Client: The target is the exodeoxyribonuclease 7 small subunit from Dethiosulfovibrio: MRFSEKMTLLEEIVHKLETEKLPLEDSLELFERGISLVSEAKGFLSEAEQRISMVTDKGQEPVILEGVTEDGGR

The starting nanobody, numbered sequentially along its chain, is: QVQLQESGGGLVQAGDSLRLSCTTSGSTYSILIYGWFRQAPGEEREFGASILTSGRTDYADSVKGRFTISRDNAKNTVYLQMNSLKAEDTAVYYCAASVNPDLREPEDVRYWGQGTQVTVSS

Backbone model:
């Protein structure tokens, strides 16, 4: 499953949990599916980050991930 | 564990409109997308339209602008409004559902209905 497909799937699961009245057992099963998808997505991102670091090490340049900032009093 | 039952098919004239209904039952909590496929005689089942449970829709180019898919969750029913029907729309129409958010190919379908015949005469 492609990463974008995992994200779409997760979005639909969240929407369904927020908007539908589901029996408790069904809600838990759907939630557990969502948690599993989050774990898979985190694993994919970790692998992608590692591959980016390998490319950058060959170029010997620092990499700063977009959207991450140090608390410098801004 | 999910059953899909189509209704509303029939014989109509070119230019007419027809609305198909698909009643869903069973353990539908895992379904994330519903749709309609169709199969003309001698052809493979082809994608027509889909709707995510969040309401986002997708259409095959051949029906875009003429067909509208919708869902009424309170009635457990998915609809296909077919306007400006043409003879080439003649087919068996199948309600379809999946637990994944993609429903473009027959292989994506987890649950099929039995089909309803739509015949458009000119």
């Amino acid at each position: 499953m492609r990463f974008s497909e995992k994200m779409t799937l997760l979005e639909e699961i969240v929407h369904k949990l927020e908007t539908e009245k589901l029996p408790l057992e069904d809600s838990l099963e759907l939630f557990e599916r969502g948690i599993s998808l989050v774990s898979e997505a985190k694993g994919f991102l970790s692998e992608a980050e590692q591959r980016i670091s390998m490319v950058t090490d060959k170029g010997q340049e620092p990499v700063i991930l977009e959207g991450v900032t140090e608390d410098g009093g801004r | 564990q999910v059953q899909l039952q189509e209704s509303g098919g029939g014989l109509v004239q070119a230019g007419d409109s027809l609305r198909l209904s698909c009643t869903t039952s069973g353990s539908t909590y895992s379904i994330l997308i519903y749709g309609w496929f169709r199969q003309a005689p001698g052809e493979e089942r082809e994608f027509g339209a889909s709707i995510l449970t969040s309401g986002r829709t997708d259409y095959a180019d051949s029906v875009k602008g003429r067909f509208t898919i919708s869902r009424d969750n309170a009635k457990n029913t998915v609809y296909l409004q077919m306007n400006s029907l043409k003879a080439e729309d003649t087919a068996v129409y199948y309600c379809a559902a999946s637990v994944n958010p993609d429903l473009r190919e027959p292989e994506d379908v987890r649950y099929w209905g039995q089909g309803t015949q739509v015949t458009v005469s000119s």

Consultant: All the structures here are computed, so every effect on binding is a prediction rather than a measurement.

Client: The first round changes Ser27 to Arg, Tyr29 to Ser, Thr53 to Ile and Val99 to Thr. What happens?

Consultant: Predicted affinity is far higher, and this becomes the baseline. The start has no reliably modelled binding position. Now, in CDR1, Arg27 forms salt bridges with the target's Asp26 and Glu29, while Ser29 hydrogen-bonds to target Asp26 and, through backbone, Lys16. Ile53 in CDR2 lies against target Lys16 and makes a backbone hydrogen bond with Glu12, and Thr99 in CDR3 makes one with target Arg33. Arginine plausibly suits the acidic patch, but no single substitution can take the credit.

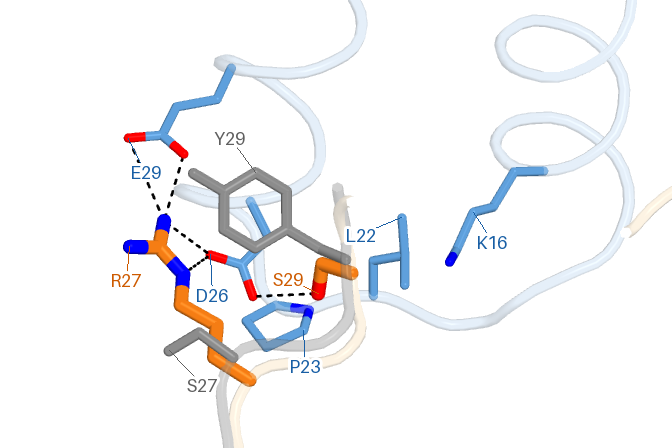
Tyr29 to Ser and Ser27 to Arg near target Lys16, Asp26 and Glu29, with old side chains gray, new ones orange and target residues blue. Here and below, any dashes link polar atoms that lie close in one sampled model; the text goes by what most predictions agree on, which may be fewer bonds.

Client: What about Leu32 to Arg, in CDR1?

Consultant: Computed binding goes down sharply. Leu32 nestles against the target's Leu9, Glu12 and Ile13, and with arginine the model cannot place the binder reliably. A long, charged side chain probably fits this largely hydrophobic spot badly.

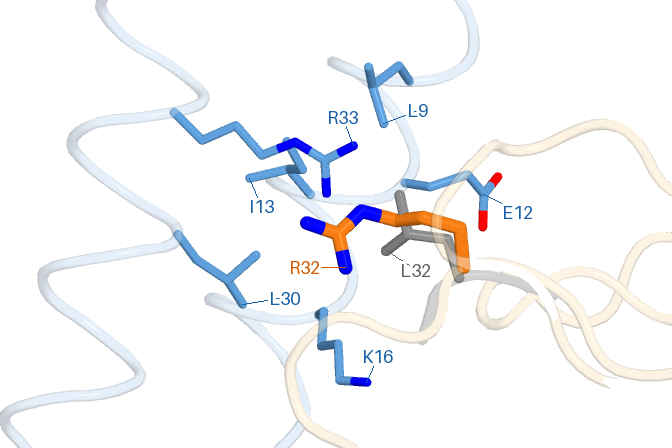
Leu32 to Arg, overlaid on the earlier pose, with target Leu9, Glu12 and Ile13.

Client: And Ser54 to Asn, in CDR2?

Consultant: It comes out behind in the prediction. Ser54 hydrogen-bonds to target Glu12 and touches His15, whereas asparagine rests against Thr8 in a shifted pose. Leu32 and Ile53 gain contacts, but CDR1 loses its salt bridge to target Glu29 and hydrogen bonds to Lys16 and Asp26. The larger amide may not fit where serine does.

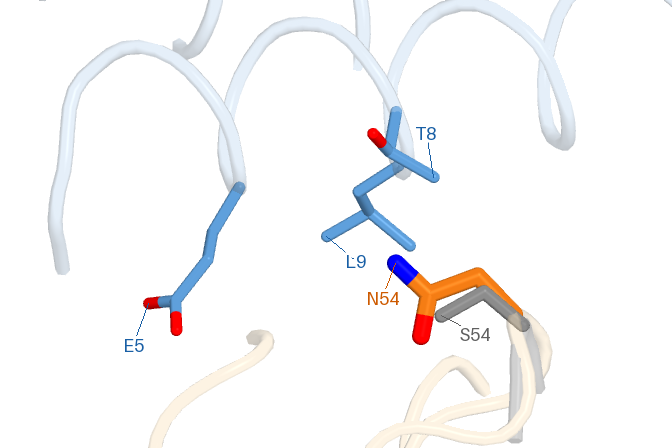
Ser54 to Asn, with the old binder overlaid on the new pose, beside target Glu5, Thr8 and Leu9.

Client: How does Ile31 to Trp fare?

Consultant: Predicted affinity is much lower. This CDR1 isoleucine makes a backbone hydrogen bond with target Lys16, and the tryptophan variant has no dependable placement. Its bulky ring may disturb the loop that presents that bond.

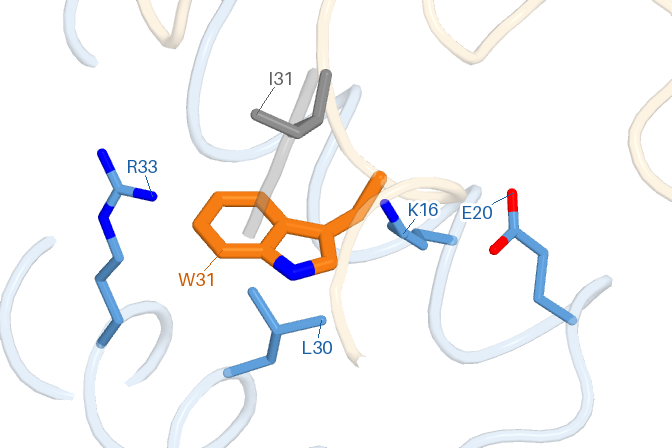
Ile31 to Trp, overlaid on the earlier pose, with target Lys16, Glu20 and Arg33.

Client: What does Thr99 to Tyr do?

Consultant: Computed binding goes down, so Thr99 stays. Both residues make the backbone hydrogen bond with target Arg33, and the contacts do not explain the difference.

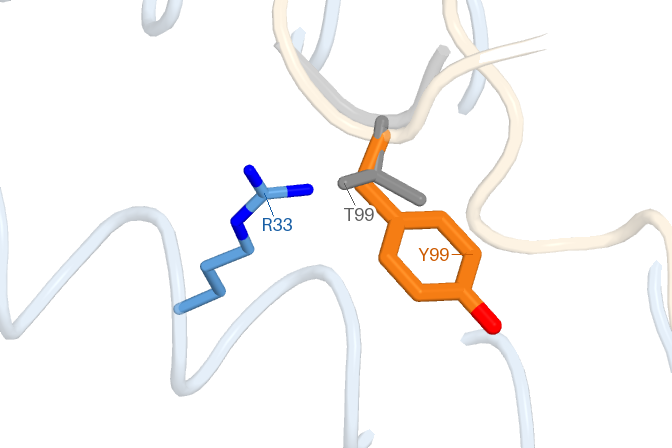
Thr99 to Tyr beside target Arg33.

Client: And Ile31 to Asp?

Consultant: That comes out far behind in the prediction, with no trustworthy pose to replace the one that bonds to target Lys16. Since both a large aromatic and a small acid do badly, I infer that isoleucine's shape helps organize CDR1.

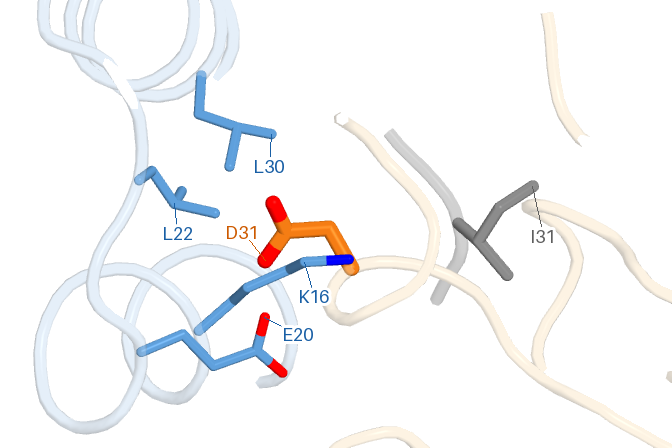
Ile31 to Asp, overlaid on the earlier pose, with target Lys16, Glu20 and Leu22.

Client: What happens with Arg56 to Ile, in CDR2?

Consultant: Predicted affinity is higher, making this the baseline. Arginine only grazes the target's Thr8 and Glu11, while isoleucine settles against Glu5, perhaps using that side chain's nonpolar stem. The pose shifts, and binder Ser30 now touches target Asp26 and hydrogen-bonds to Glu29. The same CDR1 bonds disappear as with Asn54, so their loss alone does not decide the outcome.

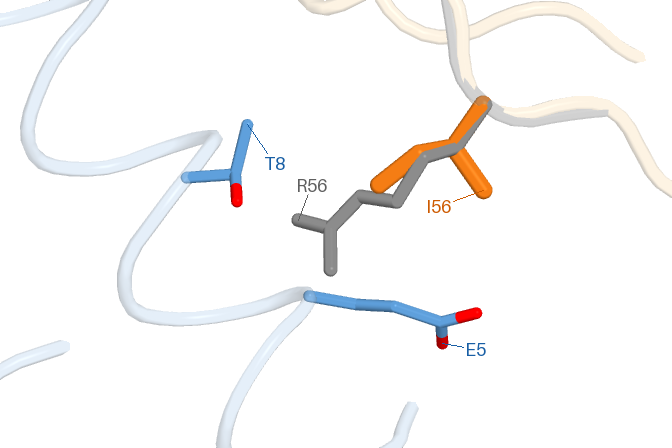
Arg56 to Ile, with the old binder overlaid on the new pose, beside target Glu5 and Thr8.

Client: Take Ile53 to Val, Ser54 to Gly, Asn100 to Gln and Arg110 to Met together.

Consultant: Computed binding drops steeply, and the docking becomes uncertain. In the baseline, Ile53 covers target Leu9, Glu12 and Lys16, and Ser54 meets Thr8 and Leu9. In CDR3, Asn100 just brushes target Arg33, and Arg110 forms a salt bridge with Glu29. Trimming CDR2 or removing that charge could each matter, but this round cannot separate them.

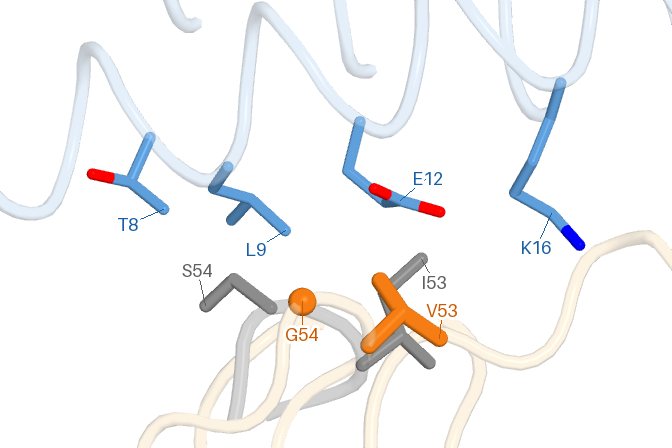
Ile53 to Val and Ser54 to Gly, with target Thr8, Leu9, Glu12 and Lys16.

Client: What about Ser29 to Asp, Leu32 to Val, Ser54 to Gln and Thr99 to Ala?

Consultant: The set falls far behind in the prediction, with no convincing binding position. Asp29 brings negative charge to where serine touches target Asp26. Val32 shortens a side chain that now reaches target Ile13 and Arg33, Gln54 adds bulk by Thr8 and Leu9, and Ala99 lacks the hydroxyl that could sustain threonine's hydrogen bond to Glu29. Any of these might contribute.

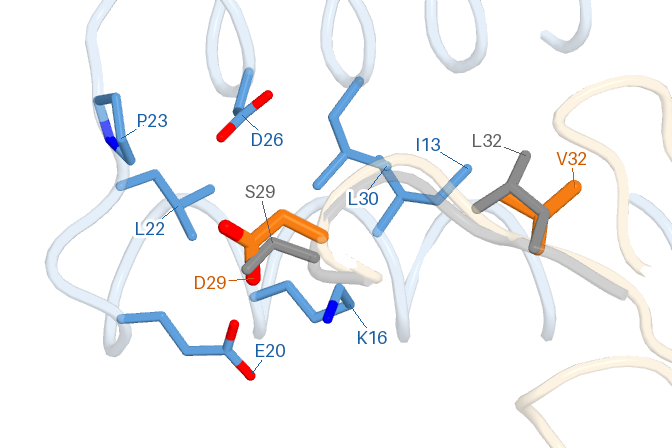
Ser29 to Asp and Leu32 to Val, with target Ile13, Lys16 and Asp26.

Client: And Leu32 to Ala alone?

Consultant: Predicted affinity is far lower, and the binder cannot be positioned with confidence. A methyl group probably cannot fill leucine's place against target Ile13 and Arg33. Taken with the arginine result, this suggests that the site needs both hydrophobic character and enough size.

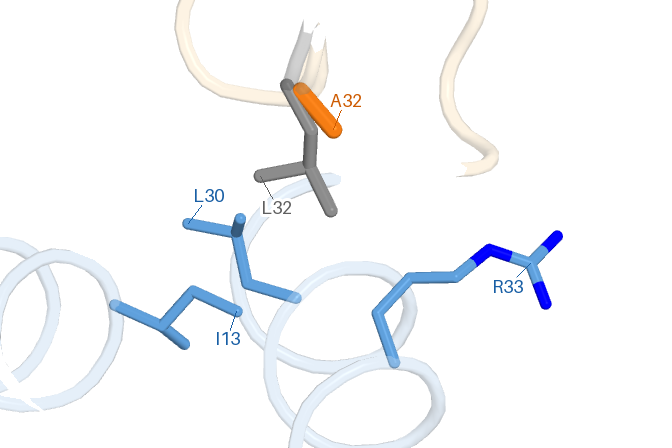
Leu32 to Ala, overlaid on the earlier pose, with target Ile13, Leu30 and Arg33.

Client: How do Ser30 to Gly, Thr99 to Ser and Pro101 to Lys do?

Consultant: Computed binding goes down a long way. Gly30 gives up serine's contacts with target Asp26 and Glu29 and only skims Lys16 and Arg33. Ser99 keeps the backbone bond to target Arg33 but loses Glu29. In CDR3, Lys101 trades proline's contact with target Met1 for Thr8 and a salt bridge to Glu5, while keeping Leu9. A new charge pair evidently need not outweigh losses elsewhere.

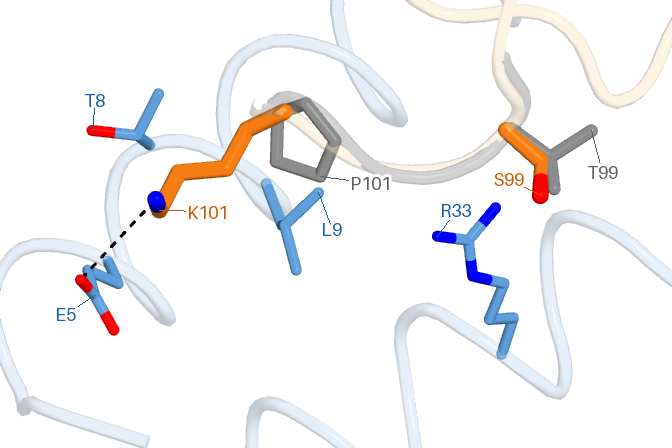
Pro101 to Lys and Thr99 to Ser, with the old binder overlaid on the new pose, beside target Glu5, Leu9 and Arg33.

Client: What comes of Arg27 to Lys?

Consultant: Lysine comes out behind in the prediction. Arg27 has a salt bridge with target Asp26, while Lys27 makes no lasting contact. The charge is the same, so arginine's reach and broad hydrogen-bonding head are probably what count.

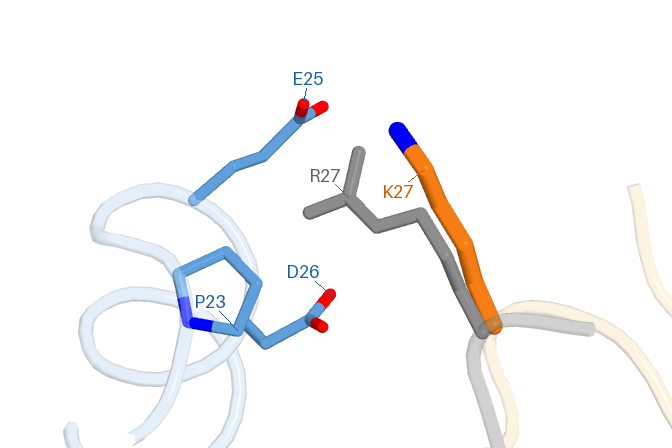
Arg27 to Lys, with target Pro23, Glu25 and Asp26.

Client: And Ser54 to Thr?

Consultant: Computed binding goes up, and Thr54 joins the baseline. Both residues lie against target Thr8 and Leu9, and the extra methyl may fit them more snugly without asparagine's longer reach. Binder Ser30 also gains target Leu30. The improvement comes despite Ile53 losing target Lys16 and binder Asp102 approaching the like-charged target Glu40.

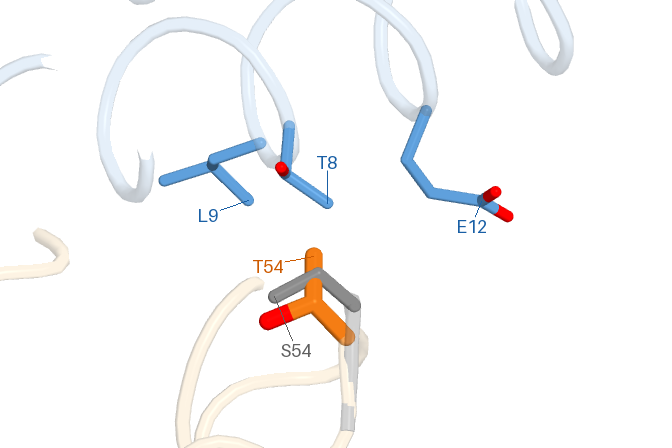
Ser54 to Thr, with target Thr8, Leu9 and Glu12.

Client: What about Ser29 to Arg, Leu32 to Tyr, Ile56 to Val and Pro101 to Val?

Consultant: Predicted affinity is much lower, and the binder sits in a different pose. Arg29 leaves target Lys16 for a salt bridge with Glu32 and a backbone bond with Arg33. Tyr32 moves from target Ile13 and Arg33 to Met1, Leu9 and Leu37. Val56 loses target Glu5 and hardly reaches Glu12, while Val101 keeps Met1 and swaps Leu9 for Glu5. The larger CDR1 residues may force the move, though neither is tested alone.

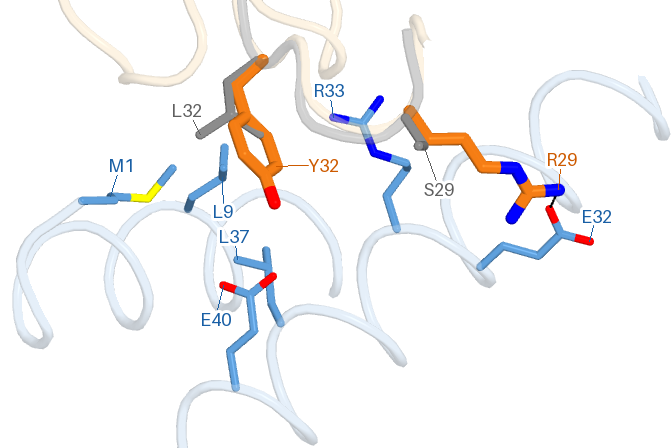
Leu32 to Tyr and Ser29 to Arg, with the old binder overlaid on the new pose, beside target Leu9, Glu32, Arg33 and Leu37.

Client: And Ser29 to Gly, Ser30 to Ala and Glu107 to Ser?

Consultant: This combination comes out ahead in the prediction and becomes the baseline. Gly29 keeps the backbone hydrogen bond with target Lys16, so serine's side chain is not needed for it. Ala30 still meets target Asp26 and Glu29, though no longer Leu30. Position 107 in CDR3 has no stable contact either way, but binder Asp102 is no longer close to target Glu40. Less repulsion from this acidic target may help, although the credit belongs to the group.

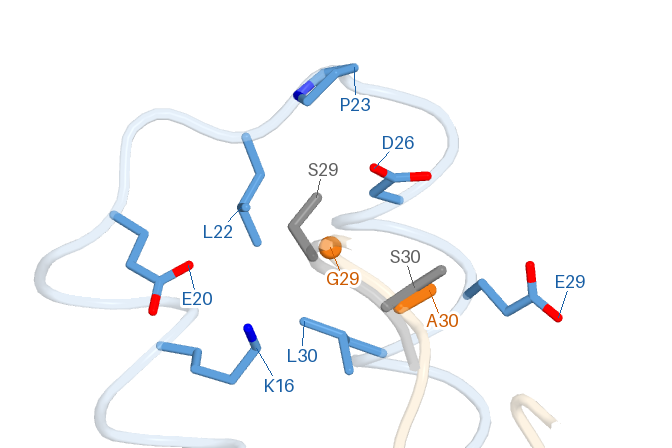
Ser29 to Gly and Ser30 to Ala, with target Lys16, Asp26, Glu29 and Leu30.

Client: How about Leu52 to Tyr, Thr54 to Gly and Ile56 to Tyr, all in CDR2?

Consultant: Computed binding falls heavily. The tyrosines keep the existing partners, target Met1 for position 52 and Glu5 for position 56. Gly54 loses target Leu9 and only grazes Thr8 and Glu12. Binder Pro101 gains target Arg33, but Thr99 loses its backbone bond there. A gap at 54 or aromatic bulk on either side could be responsible.

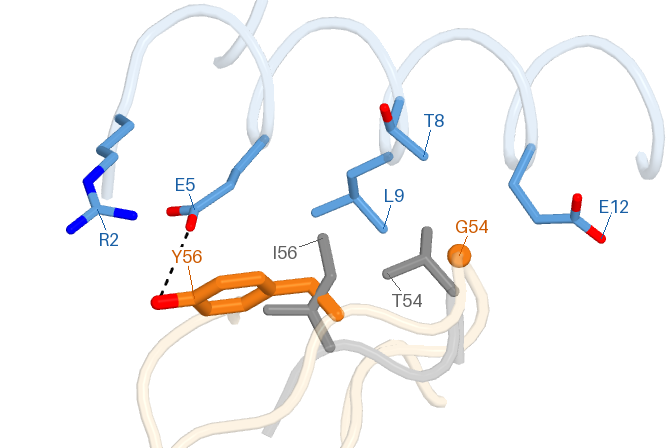
Ile56 to Tyr and Thr54 to Gly, with target Glu5, Thr8, Leu9 and Glu12.

Client: And Arg27 to Tyr, Gly29 to Ile and Arg110 to Tyr?

Consultant: Predicted affinity is far lower, with no credible pose. In the baseline, Arg27 rests on target Pro23 and pairs with Glu25, while Arg110 pairs with Glu29. Tyrosine can form neither salt bridge, and Ile29 may crowd the backbone bond to target Lys16. Their separate effects are unknown.

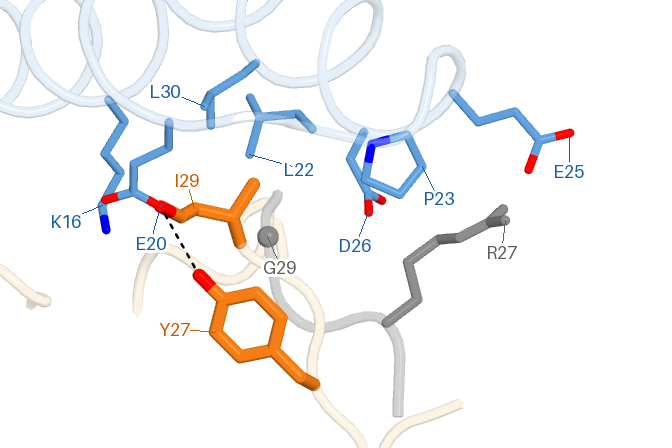
Gly29 to Ile and Arg27 to Tyr, with target Lys16, Pro23 and Glu25.

Client: Which design is best overall?

Consultant: The baseline that gains Gly29, Ala30 and Ser107, and also carries Arg27, Ile53, Thr54, Ile56 and Thr99 from earlier rounds. Its predicted affinity is far higher than the start's, and its interface is modelled with confidence.

Its sequence is: QVQLQESGGGLVQAGDSLRLSCTTSGRTGAILIYGWFRQAPGEEREFGASILITGITDYADSVKGRFTISRDNAKNTVYLQMNSLKAEDTAVYYCAASTNPDLREPSDVRYWGQGTQVTVSS

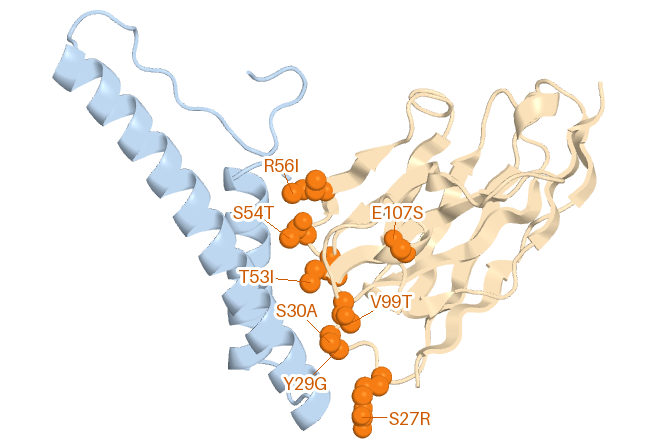
The whole final complex, with the target pale blue, the binder pale orange and side chains that differ from the start as orange spheres.

Client: So what does this target want from a binder?

Consultant: The predictions favor medium-sized nonpolar side chains against its helices: binder Leu32 on target Ile13 and Arg33, Ile53 on Leu9 and Glu12, and Ile56 on Glu5, with compact Thr54 on Thr8 and Leu9. Binder Leu52 and Pro101 cover target Met1, and isoleucine is preferred at binder position 31.

At the target's acidic patch, they favor binder Arg27 by Glu25 and Arg110 by Glu29. Small residues suit binder positions 29 and 30, next to target Lys16 and Asp26, and Thr99 links target Glu29 and Arg33.

Single substitutions argue against arginine or alanine at binder position 32, tryptophan or aspartate at 31, lysine at 27, asparagine at 54, arginine at 56 and tyrosine at 99. Glycine at 54, large residues at 29 and removing Arg110 also look unfavorable, but that evidence comes only from combinations.